Designing a minibinder for a DsbD N-terminal domain

The target is a Bacteroidota protein containing the N-terminal domain of the thiol:disulfide interchange protein DsbD. The site comprises an exposed strand and neighbouring loops.

Target: MSWGFQSTGIVLLMMLLAPSAWSQNHVSWSGQFDPTTQKIIITGVIDSTWHIYSPKTDAGLGPIALSIQLNEGKGAKKQGNARFSPEPEAYMDENFGGTVYIWEKEVTIYQKVKFPKTCKEIKVTINYMICDDTQCLPPIDVELDIPLNP

Starting 72-residue binder: GRARVRTEYWESYQREYQEHAERTRELFAEYRANPTPEIEAQLKQARKDFYEFFQYARDQQRRNSPFVDVDQ

Co-folded model of the target and the binder:
Amino acid sequence: MSWGFQSTGIVLLMMLLAPSAWSQNHVSWSGQFDPTTQKIIITGVIDSTWHIYSPKTDAGLGPIALSIQLNEGKGAKKQGNARFSPEPEAYMDENFGGTVYIWEKEVTIYQKVKFPKTCKEIKVTINYMICDDTQCLPPIDVELDIPLNP
Amino acid sequence: GRARVRTEYWESYQREYQEHAERTRELFAEYRANPTPEIEAQLKQARKDFYEFFQYARDQQRRNSPFVDVDQ
Repeated sequence: MSWGFQSTGIVLLMMLLAPSAWSQNHVSWSGQFDPTTQKIIITGVIDSTWHIYSPKTDAGLGPIALSIQLNEGKGAKKQGNARFSPEPEAYMDENFGGTVYIWEKEVTIYQKVKFPKTCKEIKVTINYMICDDTQCLPPIDVELDIPLNP
Repeated sequence: GRARVRTEYWESYQREYQEHAERTRELFAEYRANPTPEIEAQLKQARKDFYEFFQYARDQQRRNSPFVDVDQ
């Protein structure tokens, strides 16, 4: 007979559920300024199997929709609303309990801007939420510097 | 332009996400099977809680996670 040790010391390591680092960057963002239209043009190339949410999604549904902000401290300002291409696809998402509007593969953002002559770049913060079939990452901030003077 | 990103989040994030997703999915299935006002209210509350969870996660990243350089 072996001695009765209190060997129930196998602790369930909840830490094994920690988010993985590879989930940080599933969109490659780039941006440019078009002096002809006075718009910044931001392109996001979305990793295979991932998708992001369009602001066409009902705000009360759950996911955080794609948005951009300009760094107001440099004097650049949005003029009018952002426009997005292509049209997002409707997708019935049981994890959110309703229909969401998403982009897969690629999304382009067009935003007319106004800025003082001294402004040499526009700093943009992109906020988005990205999911695949099994998980969503927390909403991600990405900061881009867009030169105004190529 | 170079991208900079905030990506840090707390250790139990994925477990908490899964709990919210499961709760919402279960209530949605119940609602579709039996769309009573009570089940509808529970589903709306679950969706609101899920949205607030993501808002909280974004706020935590903005407070606690500095921007770091990445190639995109």

The binder lays a short strand beside target Asp141 to Glu143 and sets two helices against the loops around Phe96 and Pro138. All structures and outcomes here are predicted, not measured. Each mutant is compared with the parent, the best design so far. Mutated residues are the binder's, and the partners they contact are the target's.

Q: Strand residue Ala3 grazes Val142, Glu143 and Leu144. Does A3L raise predicted binding?

A: It doesn't; binding is flat. Leucine finds no lasting partner, and the binder repositions, losing strand contacts with target Val142 and Glu143.

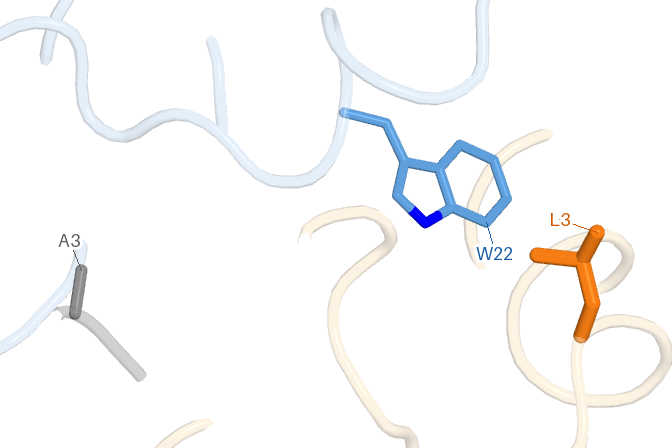
A3L near target Trp22, old binder overlaid on the new pose, with the old side chain gray, the new orange and target residues blue. Here and below, any dashes link polar atoms that lie close in one sampled model; the text counts only contacts that most of the models share.

Q: Besides Ala3, take three first-helix residues: Gln14 hydrogen-bonds to Gln135, Ala21 touches Asn95, and Arg25 meets Glu94 and hydrogen-bonds to Asn95. Does A3K+Q14E+A21K+R25M strengthen modelled binding?

A: No, it gets weaker. Lys21 bonds to the Thr134 backbone, but Lys3 and Glu14 lack partners and Met25 only brushes Glu94. Lost hydrogen bonds along the helix may explain this, though no single mutation can be blamed.

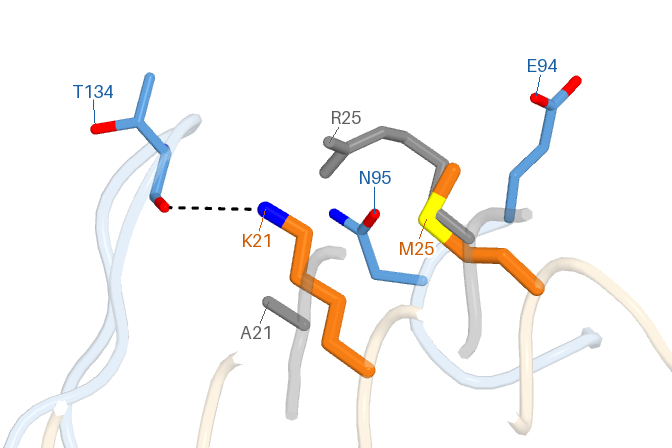
A21K and R25M with target Glu94, Asn95 and Thr134.

Q: Arg25 meets Glu94 and Asn95. In the second helix, Ala57 skims Pro138 and Pro139, and Gln61 rests on Pro138; terminal Gln72 brushes Trp29. Is R25L+A57W+Q61Y+Q72M a predicted improvement or regression?

A: A large regression. Leu25 keeps Glu94, Tyr61 moves to Ile140, and Trp57 and Met72 go unpartnered. The binder shifts and loses strand contacts, perhaps because the new rings fit poorly beside the prolines.

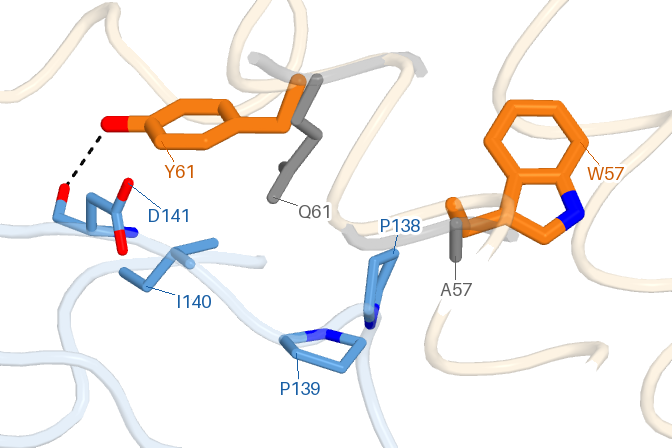
Q61Y and A57W with target Pro138 to Asp141.

Q: First-helix Tyr13 covers Leu137 and Pro138 and hydrogen-bonds to the backbone of Cys136 and Leu137. Where does Y13E belong: stronger, weaker or unchanged?

A: Much weaker, by prediction. Glu13 holds none of these contacts. A charged carboxylate probably cannot replace a ring that shields nonpolar surface while its hydroxyl bonds to backbone.

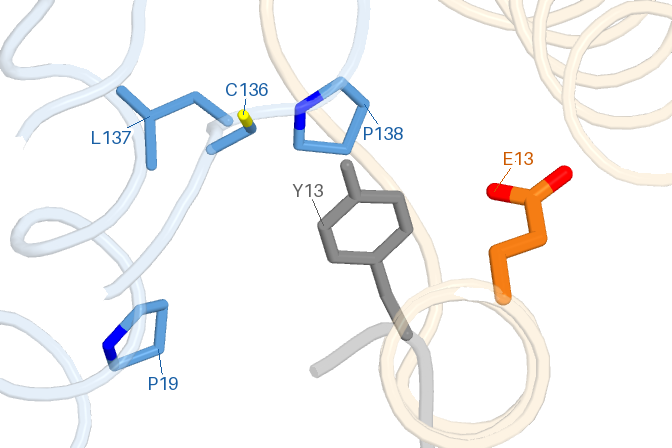
Y13E with target Pro19, Cys136, Leu137 and Pro138.

Q: Second-helix Arg47 lies against Leu61 and hydrogen-bonds to the Gly97 backbone. What would you expect from R47Q?

A: Expect stronger binding. Gln47 keeps both contacts and adds a hydrogen bond to the Phe96 backbone, suggesting that a shorter, neutral amide suits this loop. The mutant becomes the parent.

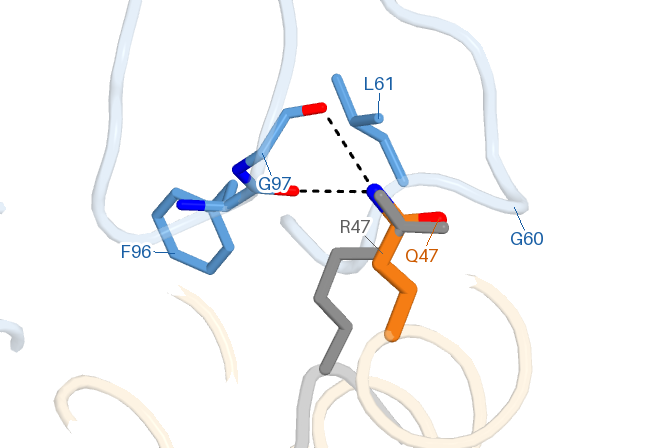
R47Q with target Gly60, Leu61, Phe96 and Gly97.

Q: First-helix Arg32 forms a salt bridge with Glu94. Is R32N worse at binding than the parent?

A: No, it is predicted to be equivalent. Asn32 loses the bridge, which apparently contributes little, as is common for charge pairs exposed to water.

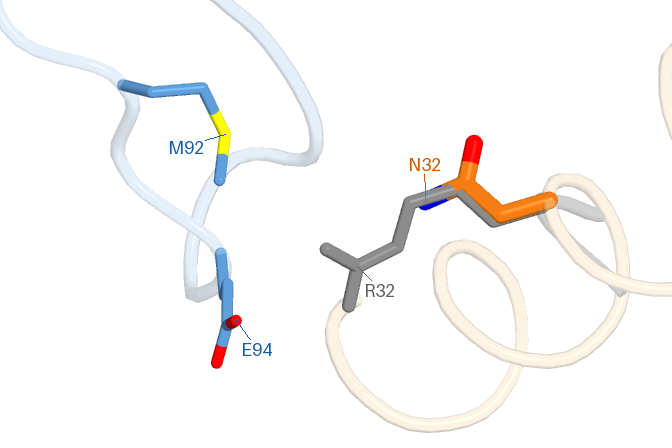
R32N with target Met92 and Glu94.

Q: Second-helix Tyr51 leans on Gly62 and Ile64. Does Y51D raise computed binding?

A: It doesn't; binding is level. Asp51 only skims Ala59, Gly62 and Ile64, while binder Phe54 gains contact with Gly62. This ring seems dispensable.

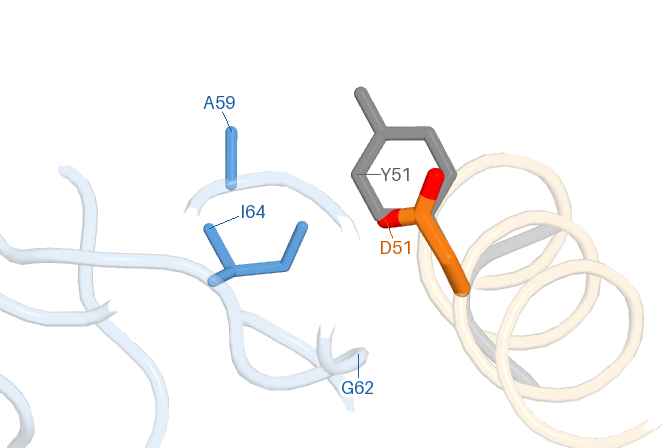
Y51D with target Ala59, Gly62 and Ile64.

Q: Ala3 grazes the target strand, first-helix Thr24 touches Asn95 and Phe96, and tail residue Phe67 covers Asp141 and Glu143. Does A3V+T24V+F67W strengthen predicted binding?

A: No, it stays about the same. Val24 keeps threonine's partners, and Val3 and Trp67 reach Val142. Binder Arg6 loses its backbone bond to Asp141, possibly offsetting that packing.

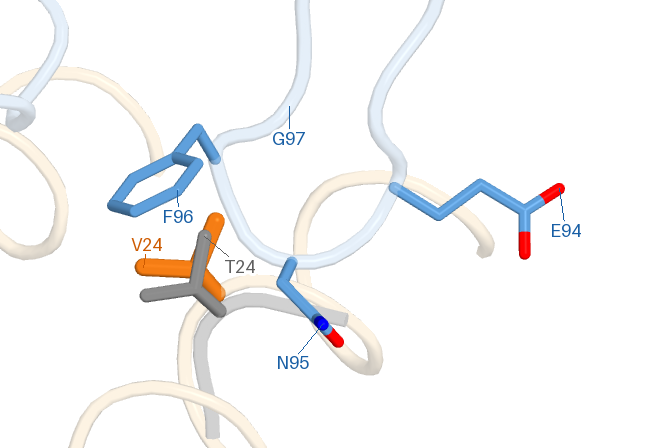
T24V with target Glu94 to Gly97.

Q: Terminal Gly1 brushes Gly31, Asp145 and Pro147. Is G1W an improvement or a regression?

A: Neither; it is modelled on par. Trp1 settles on nothing, and the binder moves, trading strand hydrogen bonds for helix contacts with target Leu137, Ala59 and Gly62.

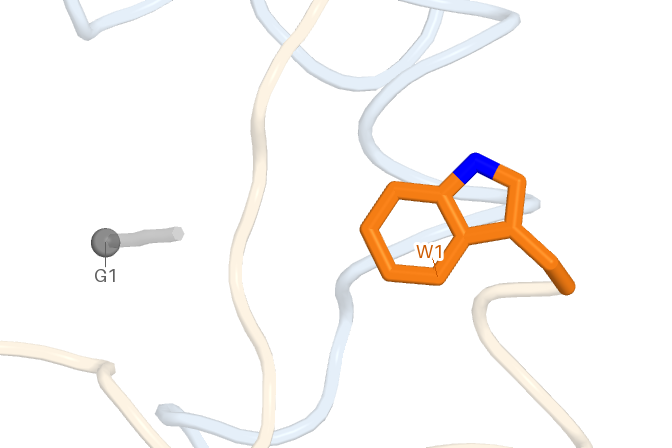
G1W, with the old binder overlaid on the new pose and no target residue close enough to draw.

Q: Strand residue Arg4 pairs with Glu143 by backbone and charge, near like-charged Lys123. Loop Tyr9 touches Pro138, Tyr13 holds Leu137 and Pro138, and second-helix Leu43 grazes Gly97. Is R4N+Y9V+Y13M+L43H stronger, weaker or unchanged?

A: Far weaker, as modelled. His43 meets Gly97, but Val9 and Met13 lose their hold, and Asn4 pairs with Asp141, indicating a slipped strand. Given Y13E, losing Tyr13 is a likely contributor.

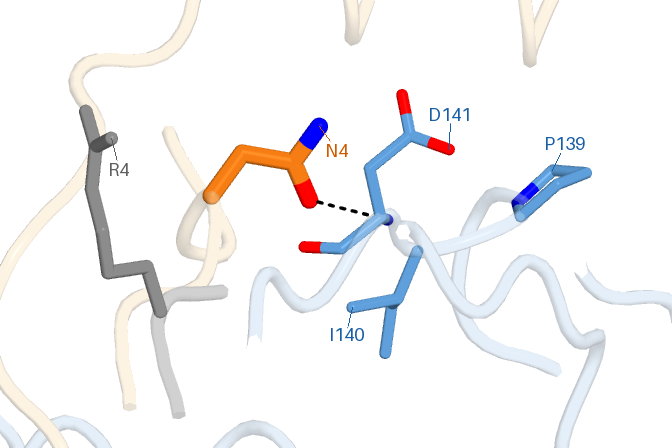
R4N with target Pro139 to Asp141, the old binder overlaid on the new pose.

Q: First-helix Phe28 sits against Met92, Glu94 and Gly97. What would you expect from F28R?

A: Expect weaker binding. Arg28 still reaches Met92 and Gly97 and forms a salt bridge with Glu94. The flat, nonpolar ring probably fits this surface better than a flexible, charged chain.

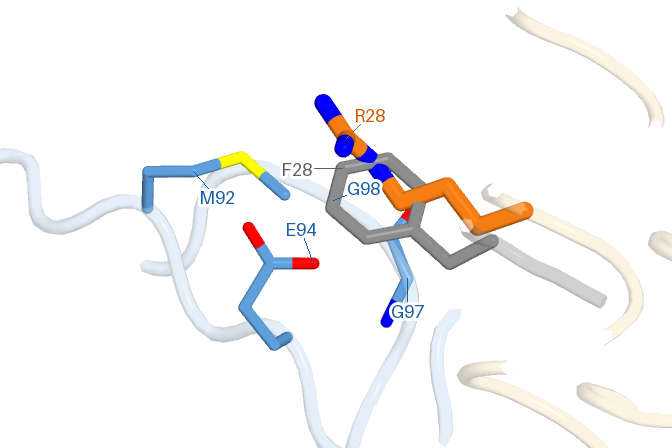
F28R with target Met92, Glu94, Gly97 and Gly98.

Q: Strand residue Val5 touches Val142, Gln61 now only skims Pro138 to Ile140, and Phe67 covers Asp141 and Glu143. Is V5I+Q61M+F67W worse than the parent?

A: No, it is predicted to be better, and becomes the parent. Ile5 adds Asn25 and Ile140, Met61 settles on Pro138, and Trp67 adds Val142. Broader nonpolar packing plausibly helps, but the credit cannot be divided.

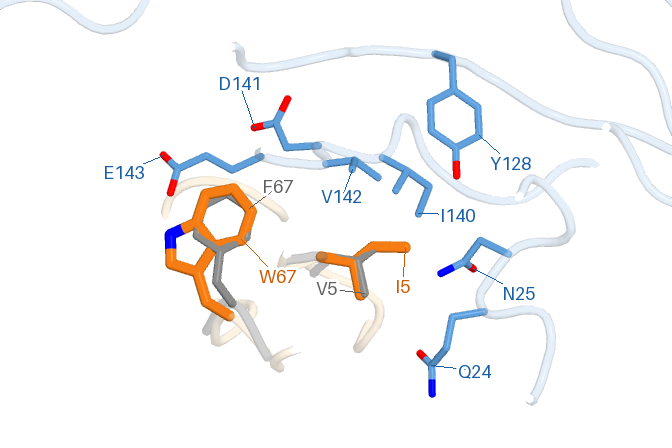
V5I and F67W with target Asn25 and Ile140 to Glu143.

Q: Ala21 touches Asn95, Arg25 meets Glu94 and Asn95, and Phe28 spans Met92, Glu94 and Gly97. Does A21R+R25N+F28M raise predicted binding?

A: It doesn't; it lowers it. Arg21 hydrogen-bonds to Asn95, but Asn25 hardly reaches Glu94 and Met28 retains only Gly97. As with F28R, the missing ring is a plausible cause.

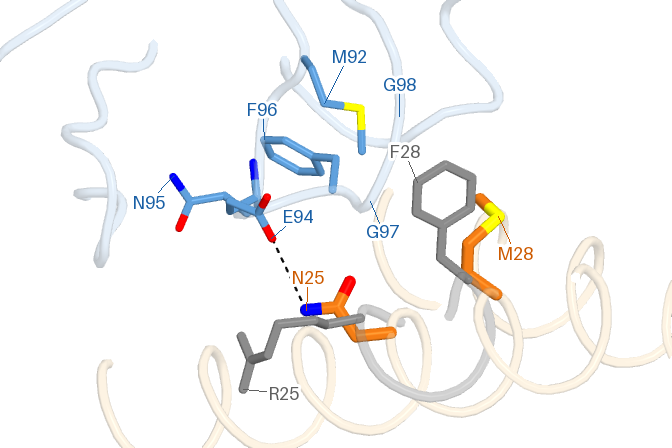
F28M and R25N with target Met92 and Glu94 to Gly98.

Q: Arg25 lies along Glu94 and hydrogen-bonds to Asn95. Does R25V alone strengthen computed binding?

A: No, it stays much the same. Val25 rests on Asn95 without the hydrogen bond. Losing this arginine therefore seems unlikely to explain the earlier setbacks by itself.

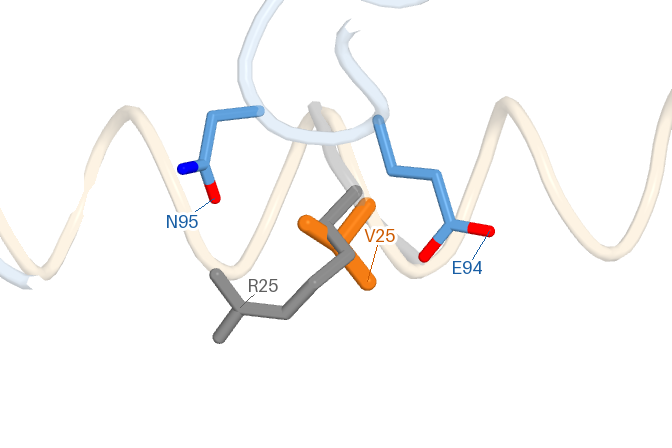
R25V with target Glu94 and Asn95.

Q: Met61 rests on Pro138. Is M61K an improvement or a regression?

A: A predicted regression. Lys61 touches Ile140 instead, and the binder shifts, losing backbone bonds to target Glu143 and Asp145. A charged tip may suit this nonpolar patch poorly.

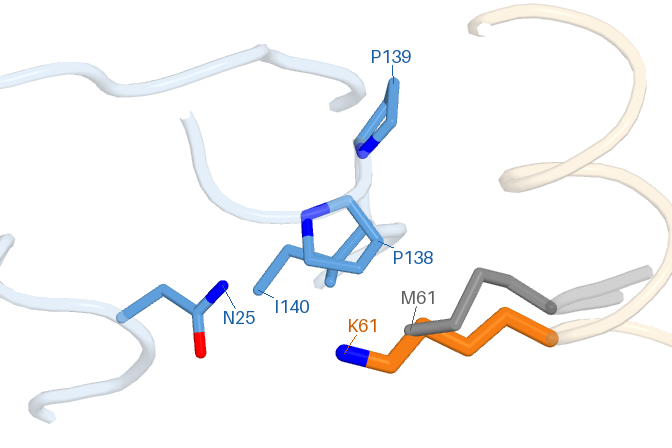
M61K with target Asn25 and Pro138 to Ile140.

Q: Ala3 grazes Glu143 and Leu144, Tyr51 covers Ala59, Gly62 and Ile64, and loop residues Glu8 and Ser65 have no stable partners. Is A3I+E8L+Y51S+S65A stronger, weaker or unchanged?

A: Stronger, by prediction, and it becomes the parent. Ile3 meets Leu144, Leu8 brushes Pro138, Ser51 keeps Gly62, and Ala65 stays free. Binder Thr7 and Ala57 both engage Pro139, so the combination may seat the binder better.

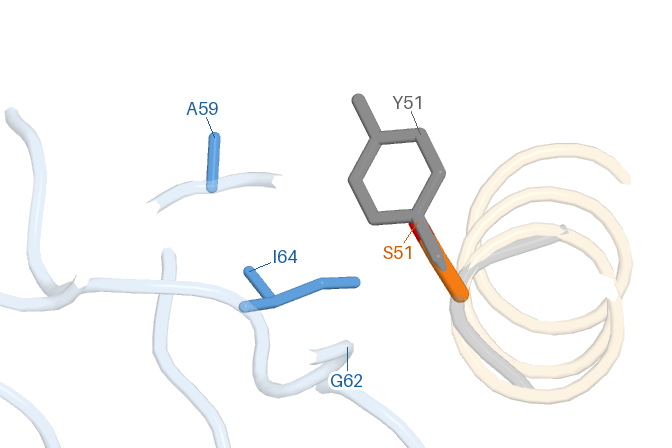
Y51S with target Ala59, Gly62 and Ile64.

Q: Ile5 contacts Asn25, Ile140 and Val142. What would you expect from the reversion I5V?

A: Expect roughly unchanged binding. Val5 only skims these residues, so isoleucine's extra reach appears unnecessary in this parent.

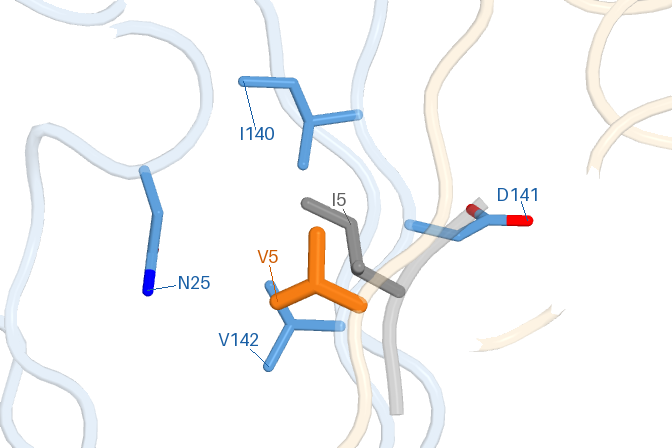
I5V with target Asn25 and Ile140 to Val142.

Q: Ile3 lies against Leu144. Is I3Q worse than the parent?

A: No, the prediction is equivalent. Gln3 keeps Leu144 and hydrogen-bonds to the Trp29 backbone, so the position seems to accept polar side chains too.

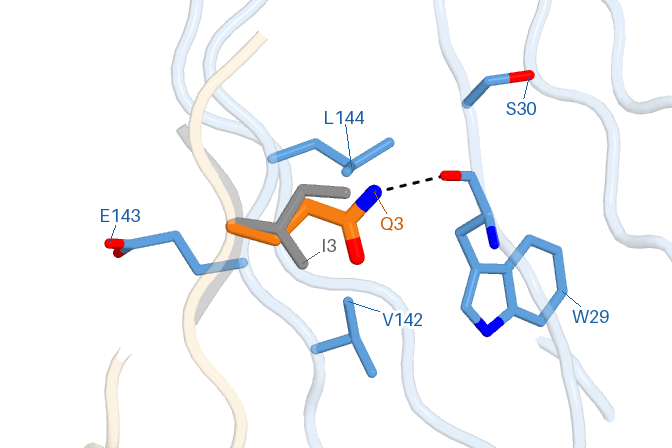
I3Q with target Trp29, Ser30 and Val142 to Leu144.

The best design carries A3I+V5I+E8L+R47Q+Y51S+Q61M+S65A+F67W. It is predicted to bind far better than the start, with a confidently modelled interface.

Final binder: GRIRIRTLYWESYQREYQEHAERTRELFAEYRANPTPEIEAQLKQAQKDFSEFFQYARDQMRRNAPWVDVDQ

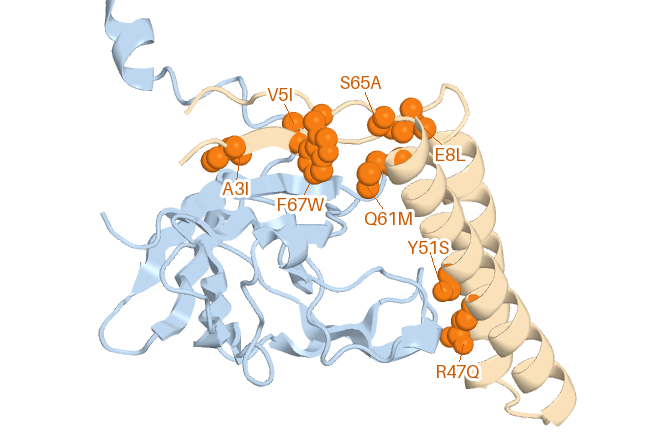
The final complex, target pale blue and binder pale orange, with side chains changed from the start as orange spheres.

The predictions favor tyrosine at binder position 13, against target Leu137 and Pro138, phenylalanine at 28, against Met92 and Gly97, and glutamine at 47, bonding to the Phe96 and Gly97 backbone. At 61 they prefer methionine to lysine. In the final model, binder Arg2, Arg4 and Arg6 pair with the target strand from Asp145 to Asp141, Trp67 covers that strand, and Phe50 and Phe54 meet target Phe96, although none of these is tested alone.

Binder positions 3, 5, 25, 32 and 51 tolerate the single substitutions tried. The predictions argue against putting glutamate at 13, arginine at 28 or lysine at 61, where charge replaces nonpolar packing, and more tentatively against large rings at both 57 and 61.